# Shaping a minibinder against CHP02436-containing protein

The target is CHP02436-containing protein, or possibly one domain of it.

Target sequence: MKKRNEVLELSFEFALQIINYSELLEERRKYVIARQLLKAGTSIGANIREAQSCESKADFIHKLKISHKESEETDYWLLLCEKAASYPNPNVEMKAMLLSIQKLLTKIISTSRK

Starting binder: DEEEEEEDEDGDEMTDKEFRTVKKAVKSLGKTGDQKDYDKILKIMLRVMDESDFEIVFFFMSEYPGNEVIDELREELEELMEKKKAKKAQ

This is the structural model for those sequences.
Amino acid sequence: MKKRNEVLELSFEFALQIINYSELLEERRKYVIARQLLKAGTSIGANIREAQSCESKADFIHKLKISHKESEETDYWLLLCEKAASYPNPNVEMKAMLLSIQKLLTKIISTSRK
Amino acid sequence: DEEEEEEDEDGDEMTDKEFRTVKKAVKSLGKTGDQKDYDKILKIMLRVMDESDFEIVFFFMSEYPGNEVIDELREELEELMEKKKAKKAQ
Repeated sequence: MKKRNEVLELSFEFALQIINYSELLEERRKYVIARQLLKAGTSIGANIREAQSCESKADFIHKLKISHKESEETDYWLLLCEKAASYPNPNVEMKAMLLSIQKLLTKIISTSRK
Repeated sequence: DEEEEEEDEDGDEMTDKEFRTVKKAVKSLGKTGDQKDYDKILKIMLRVMDESDFEIVFFFMSEYPGNEVIDELREELEELMEKKKAKKAQ
């Protein structure tokens, strides 16, 4: 059992859910939005993984800022899917995961100013 | 009767050197449990005031889930961070 919610593990689990949801969107012939959502949604975790290899604090924060921007784009696509009448609703667990990822990223990013 | 002033570092934050040191020490601590790595991380974080730097250290610690020594250090660092936040709020 994990002792903490970790942005690495949460973003990986989120990416898996985004893959599943994107496949559902493709089954419903929503190809353009599915592609945009898949790209943005999986990029969140990819950038966090890249941050693990950074050798400077500045590069580390930069990668996390990129991840955070991808999370905002993903949130926008999910909101469109939720509001569009012909789209299957994103599941609530996936949206809650995204919010948690955003909060974790913000804690790291928002107090590092110089 | 002379007080020596310590040089004020622009050092509420981890430096890049300290960032690399902490990153390596967390990795070593997670693999070996060596007390020297524990003490090295703690020494750096005792000076640090920036909450973001604590979150950075917690990020690297998250690579070692369930590790008893890492978890112990994290609890100590969380208490330290909260004490520093409480002092700033006064």

All structures and binding outcomes here are computational predictions, not measured results.

## Helices 2 and 4 of the binder

The first variant changes binder Phe19 to Ile, Phe60 to Met and Glu78 to His. Phe19 lies against target Glu55, Ser56, Lys57 and Phe60, binder Phe60 meets target Phe60, and Glu78 grazes target Arg4. The variant ranks far worse than the starting design. Ile19 reaches only target Ser56 and Lys57, the other new residues make glancing contacts, and the binder shifts. Removing two rings from around target Phe60 is a likely cause.

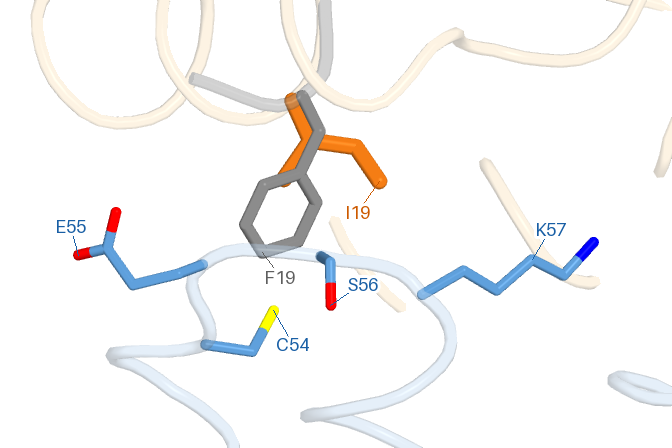
Phe19 to Ile near target Cys54 to Lys57, with the old binder laid onto the new pose (old side chain gray, new orange, target blue). Dashes in these pictures mark polar contacts in a single prediction; the text counts only contacts that most of the models share.

Next, binder Phe19 goes to Arg and Glu55 to Asp. This glutamate rests on target Lys107 and Ile108, forming a salt bridge with the lysine. Binding is predicted to be much weaker. No reliable pose emerges, but arginine plausibly suits an aromatic contact poorly, and aspartate has less reach.

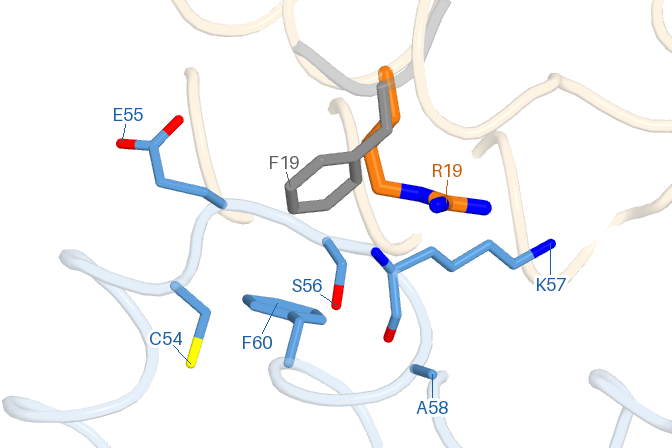
Phe19 to Arg, laid onto the earlier design's pose beside target Glu55, Lys57 and Phe60.

Binder Ser62 to Met and Glu78 to Phe replace a contact with target Glu6 and a faint one with target Arg4. The calculation disfavors the pair. Met62 only brushes target Glu6 and Val7, and Phe78 finds no lasting partner, so the added hydrophobic surface probably goes unused.

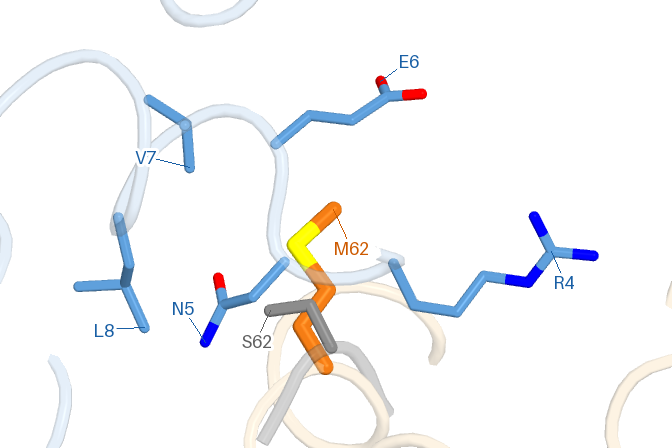
Ser62 to Met beside target Arg4 to Leu8.

## The loop before helix 4

Binder Asp50, which hydrogen-bonds to target Thr111, changes to Glu, while Glu75, with no stable target contact, changes to Asp. This variant ranks better and becomes the template, the design on which further mutations are made. Glu50 lies against target Thr111 and hydrogen-bonds to the backbone of target Ser112, and the backbone of binder Met14 gains a bond to target Lys57. Glutamate's extra reach may help, although neither mutation is tested alone.

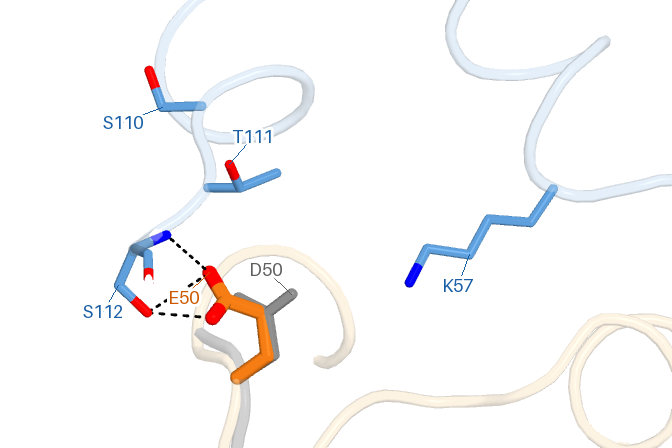
Asp50 to Glu beside target Ser110, Thr111 and Ser112.

## The surface around target Lys57 and Phe60

Binder Phe19 to Leu and Glu55 to Gly alter the ring beside target Phe60 and the acid paired with target Lys107. The result ranks far below the template. Leu19 touches only target Cys54 and Lys57, and Gly55 has no persistent contact. Binder Phe60 also loses target Phe60, suggesting that the aromatic cluster loosens.

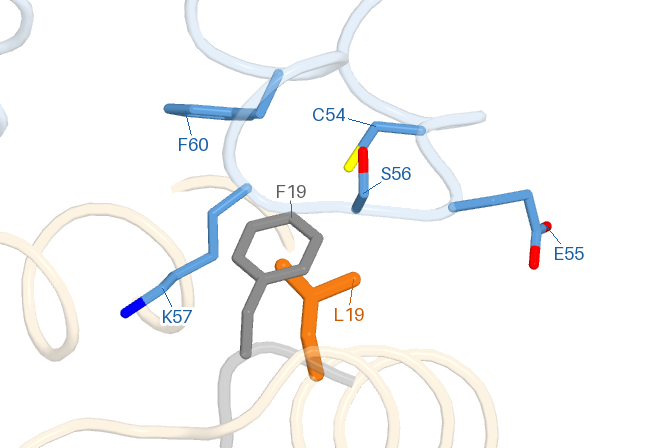
Phe19 to Leu near target Cys54, Lys57 and Phe60.

Another variant changes binder Asp16, Lys23 and Ser62 to Tyr. Asp16 hydrogen-bonds to the backbone of target Lys57, and Ser62 now sits against target Arg4 and Asn5. Lys23 bonds to the backbones of target Gln52 and Cys54 and pairs with target Glu55. The variant is strongly disfavored by the calculation. Its placement is uncertain, but bulky rings probably cannot reproduce this polar network.

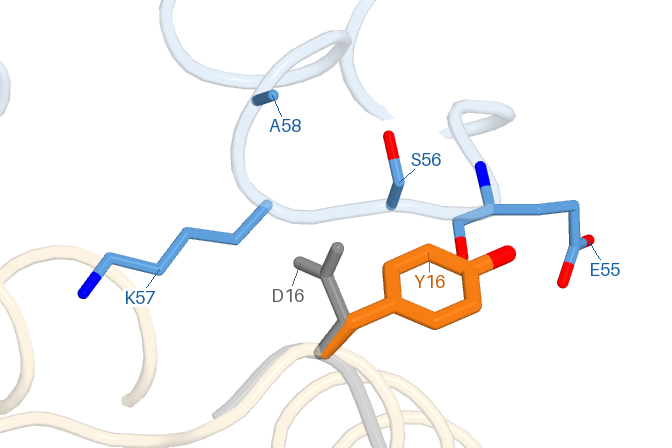
Asp16 to Tyr, laid onto the earlier design's pose beside target Glu55 to Ala58.

Binder Glu50 to Tyr, Ile56 to Phe and Phe60 to Asp come next. Glu50 holds target Thr111 and Ser112, Ile56 touches target Lys57 and Phe60, and binder Phe60 meets target Gln52 and Phe60. The combination is predicted to be deleterious. Phe56 adds target Ile61, but Tyr50 and Asp60 disengage, which likely outweighs that gain.

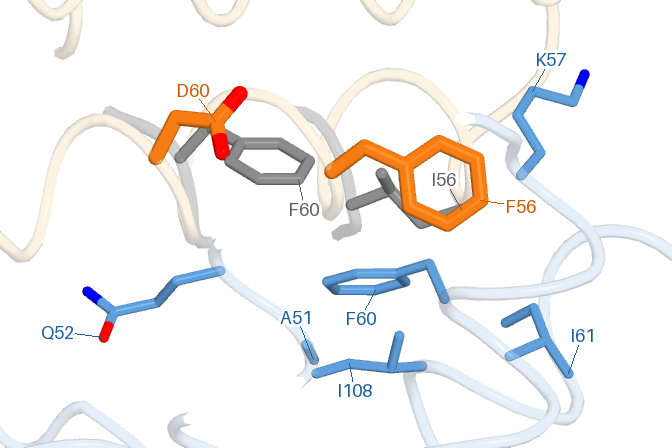
Ile56 to Phe and Phe60 to Asp near target Gln52, Lys57, Phe60 and Ile61.

Binder Phe19 to Ile, at the contact with target Phe60, is now paired with Arg20 to Lys, at a contact with target Glu55. Predicted binding is much weaker. Lys20 keeps its partner, but Ile19 misses target Phe60, and the binder moves, losing hydrogen bonds to target Lys57 and Gln52. Isoleucine seems too short to replace the ring.

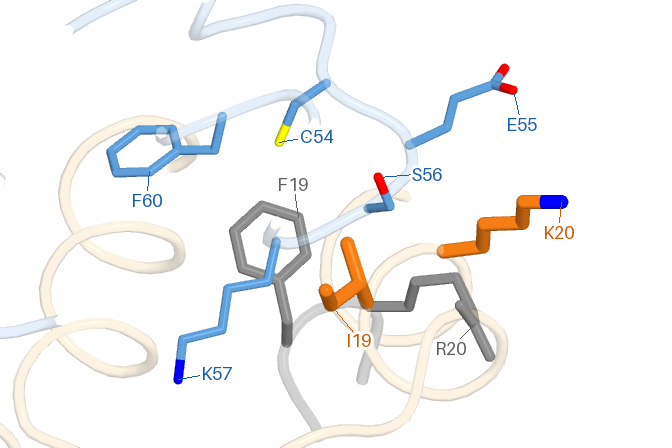
Phe19 to Ile and Arg20 to Lys beside target Glu55, Lys57 and Phe60.

## Helix 4 and its neighbors

The next mutations are binder Asp16 to Ser, Phe59 to Ser and Lys88 to Arg. Asp16 engages target Ser56 and Lys57, Phe59 nestles among target Asn5, Val7, Ile48, Gln52 and Phe60, and Lys88 skims target Ser112. The variant ranks far worse. In a shifted pose, Ser16 lets go, Ser59 makes only faint contacts, and Arg88 approaches the like-charged target Arg113. Vacating the largely hydrophobic site of Phe59 is probably costly, though all three changes may contribute.

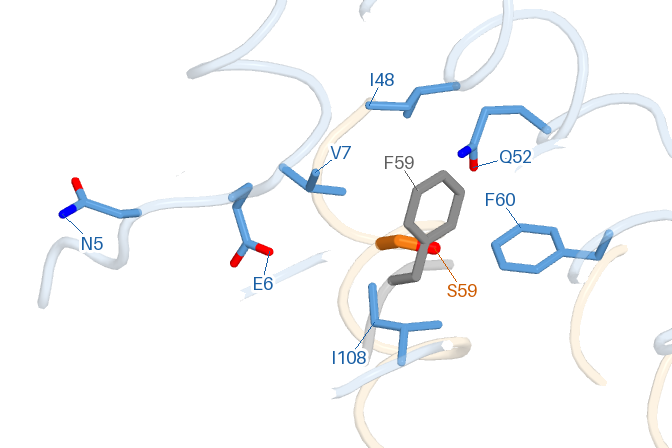
Phe59 to Ser among target Val7, Ile48, Gln52 and Phe60.

Binder Glu55 to Gln removes the charge facing target Lys107, while Ile56 to Asp alters the side chain against target Lys57 and Phe60. The pair is predicted to be highly deleterious. With no dependable pose, the cause can only be inferred: burying a carboxylate beside an aromatic ring usually costs energy.

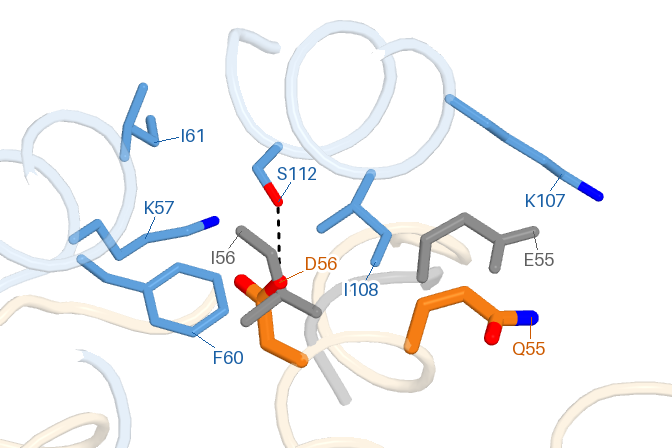
Ile56 to Asp and Glu55 to Gln with target Lys57, Phe60, Lys107 and Ile108.

Binder Asp16 to Asn, Phe19 to His and Phe59 to Val change a backbone partner of target Lys57 and two rings touching target Phe60. The calculation strongly disfavors them. The binder cannot be placed with confidence, perhaps because polar histidine and small valine supply too little hydrophobic surface.

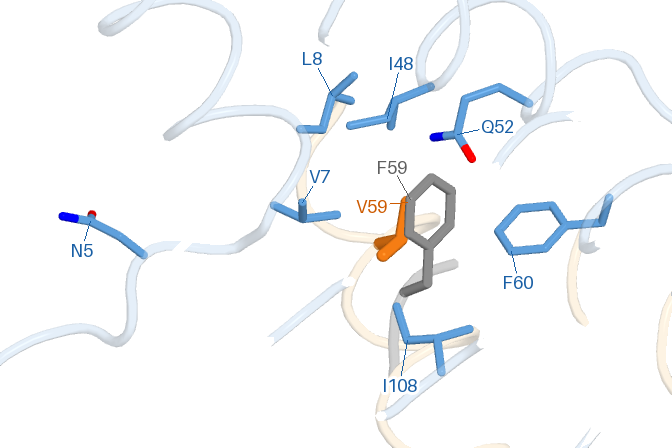
Phe59 to Val with target Val7, Ile48, Phe60 and Ile108.

Binder Glu9, which has no regular target partner, goes to Arg, and Ser62, beside target Arg4 and Asn5, goes to Val. The variant ranks worse. Val62 still touches target Asn5 but loses the backbone hydrogen bond to it and the contact with target Arg4. A branched side chain may fit this helical position poorly.

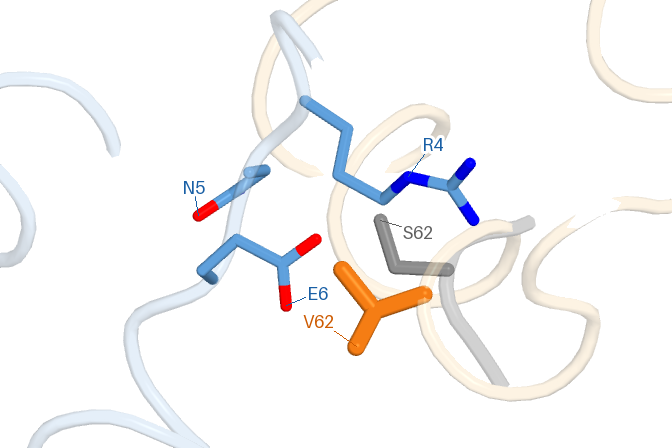
Ser62 to Val beside target Arg4, Asn5 and Glu6.

Binder Glu13 to Gln, at a salt bridge with target Lys57, accompanies Phe19 to Ile, at the ring spanning target Glu55 to Lys57 and Phe60. This variant is predicted to bind much more weakly. Gln13 scarcely reaches target Lys57, and Ile19 retains only that lysine. The missing ring is again a likely cause, perhaps compounded by the lost charge pair.

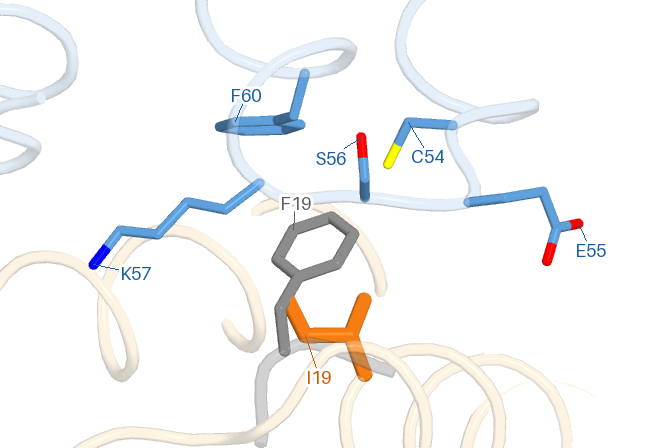
Phe19 to Ile with target Cys54 to Lys57 and Phe60.

## Between target Ile108 and the amino terminus

Binder Asp16 to Asn, Ser52 to Asn and Arg74 to Tyr are made together. Asp16 and Ser52 hydrogen-bond to the backbones of target Lys57 and Ser110, respectively, and Arg74 grazes target Arg4. The calculation favors this variant, which becomes the template.

Asn16 preserves the old contacts, so it is an unlikely cause of the earlier loss with His19 and Val59. Asn52 lies against target Ile108 and Ser110, bonding to the isoleucine's backbone, and Tyr74 rests on target Arg4. Binder Phe59 also reaches target Ile108, although the salt bridge to target Lys107 disappears. Closer packing and removal of a positive charge near target Arg4 may both help, but their effects cannot be separated.

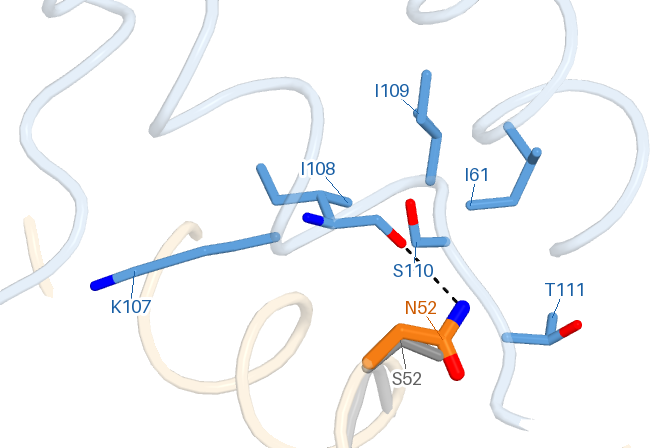
Ser52 to Asn beside target Lys107 to Thr111.

On this template, binder Ile56, against target Lys57 and Phe60, changes to Met, and Ile70, with no stable target contact, changes to Gln. The result ranks far worse. Met56 keeps the same partners and Gln70 brushes target Lys2. Binder Arg20 loses its packing against target Glu55, but the contacts hardly explain so large a drop.

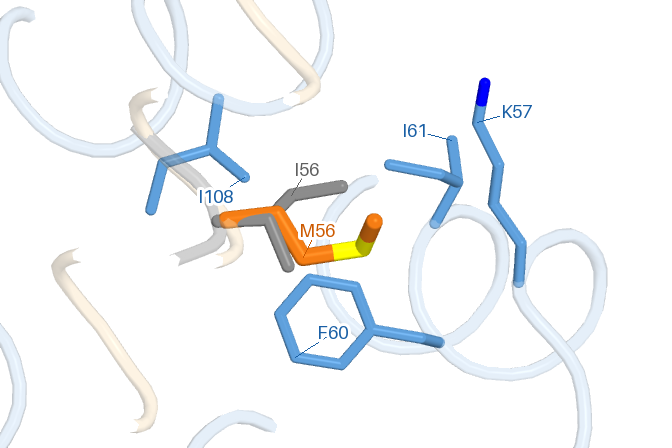
Ile56 to Met near target Lys57, Phe60, Ile61 and Ile108.

Binder Asn52 to Gln lengthens the amide beside target Ile108 and Ser110, while Met61 to Tyr changes a residue without a lasting target partner. Much weaker binding is predicted. Binder Gln52 keeps the backbone bond but leans on target Ile61 instead, Tyr61 remains unengaged, and binder Glu50 loses its bond to the backbone of target Ser112. The longer amide may disturb the local fit.

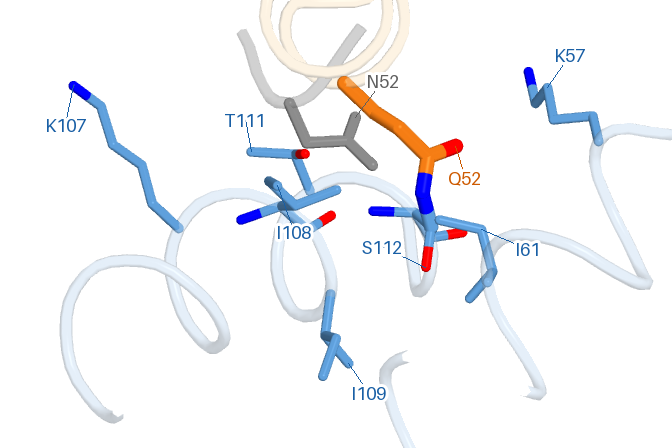
Asn52 to Gln near target Ile61, Ile108 and Ser112.

Binder Phe58 to Ile and Glu63 to Phe replace light contacts with target Arg4 and Asn5 and a hydrogen bond to target Gln52. The variant ranks worse. Ile58 meets target Arg4 and Phe63 covers target Leu8 and Gln52, but binder Phe59 loses target Ile108. The new packing apparently fails to repay that loss and the missing hydrogen bond.

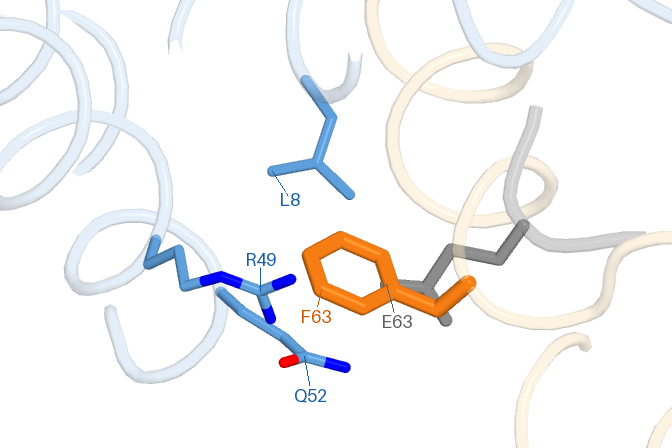
Glu63 to Phe beside target Leu8, Arg49 and Gln52.

## The whole interface

The best design carries Asp16 to Asn, Asp50 to Glu, Ser52 to Asn, Arg74 to Tyr and Glu75 to Asp. It ranks better than the start, and its interface is modelled with confidence.

Final binder: DEEEEEEDEDGDEMTNKEFRTVKKAVKSLGKTGDQKDYDKILKIMLRVMEENDFEIVFFFMSEYPGNEVIDELYDELEELMEKKKAKKAQ

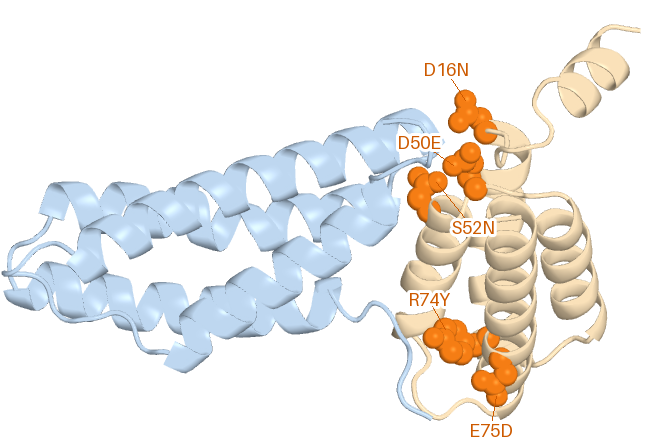
The final complex, with the target pale blue, the binder pale orange and side chains that differ from the start as orange spheres.

The predictions favor a hydrophobic center in which binder Phe19, Ile56, Phe59 and Phe60 gather around target Phe60, with Phe59 extending to target Val7, Leu8, Ile48 and Ile108. Every variant altering this center ranks worse, although each also carries other mutations.

Around it, the favored binder places acidic Glu13 and Asp53 against target Lys57, Glu63 against target Gln52, and Tyr74 against target Arg4. Binder Asn16, Arg20, Lys23, Glu50 and Asn52 hydrogen-bond to the target's backbone, where side-chain length appears to matter. The calculations argue against shrinking the central rings, introducing charge among them, or trading the surrounding hydrogen bonds for hydrophobic bulk.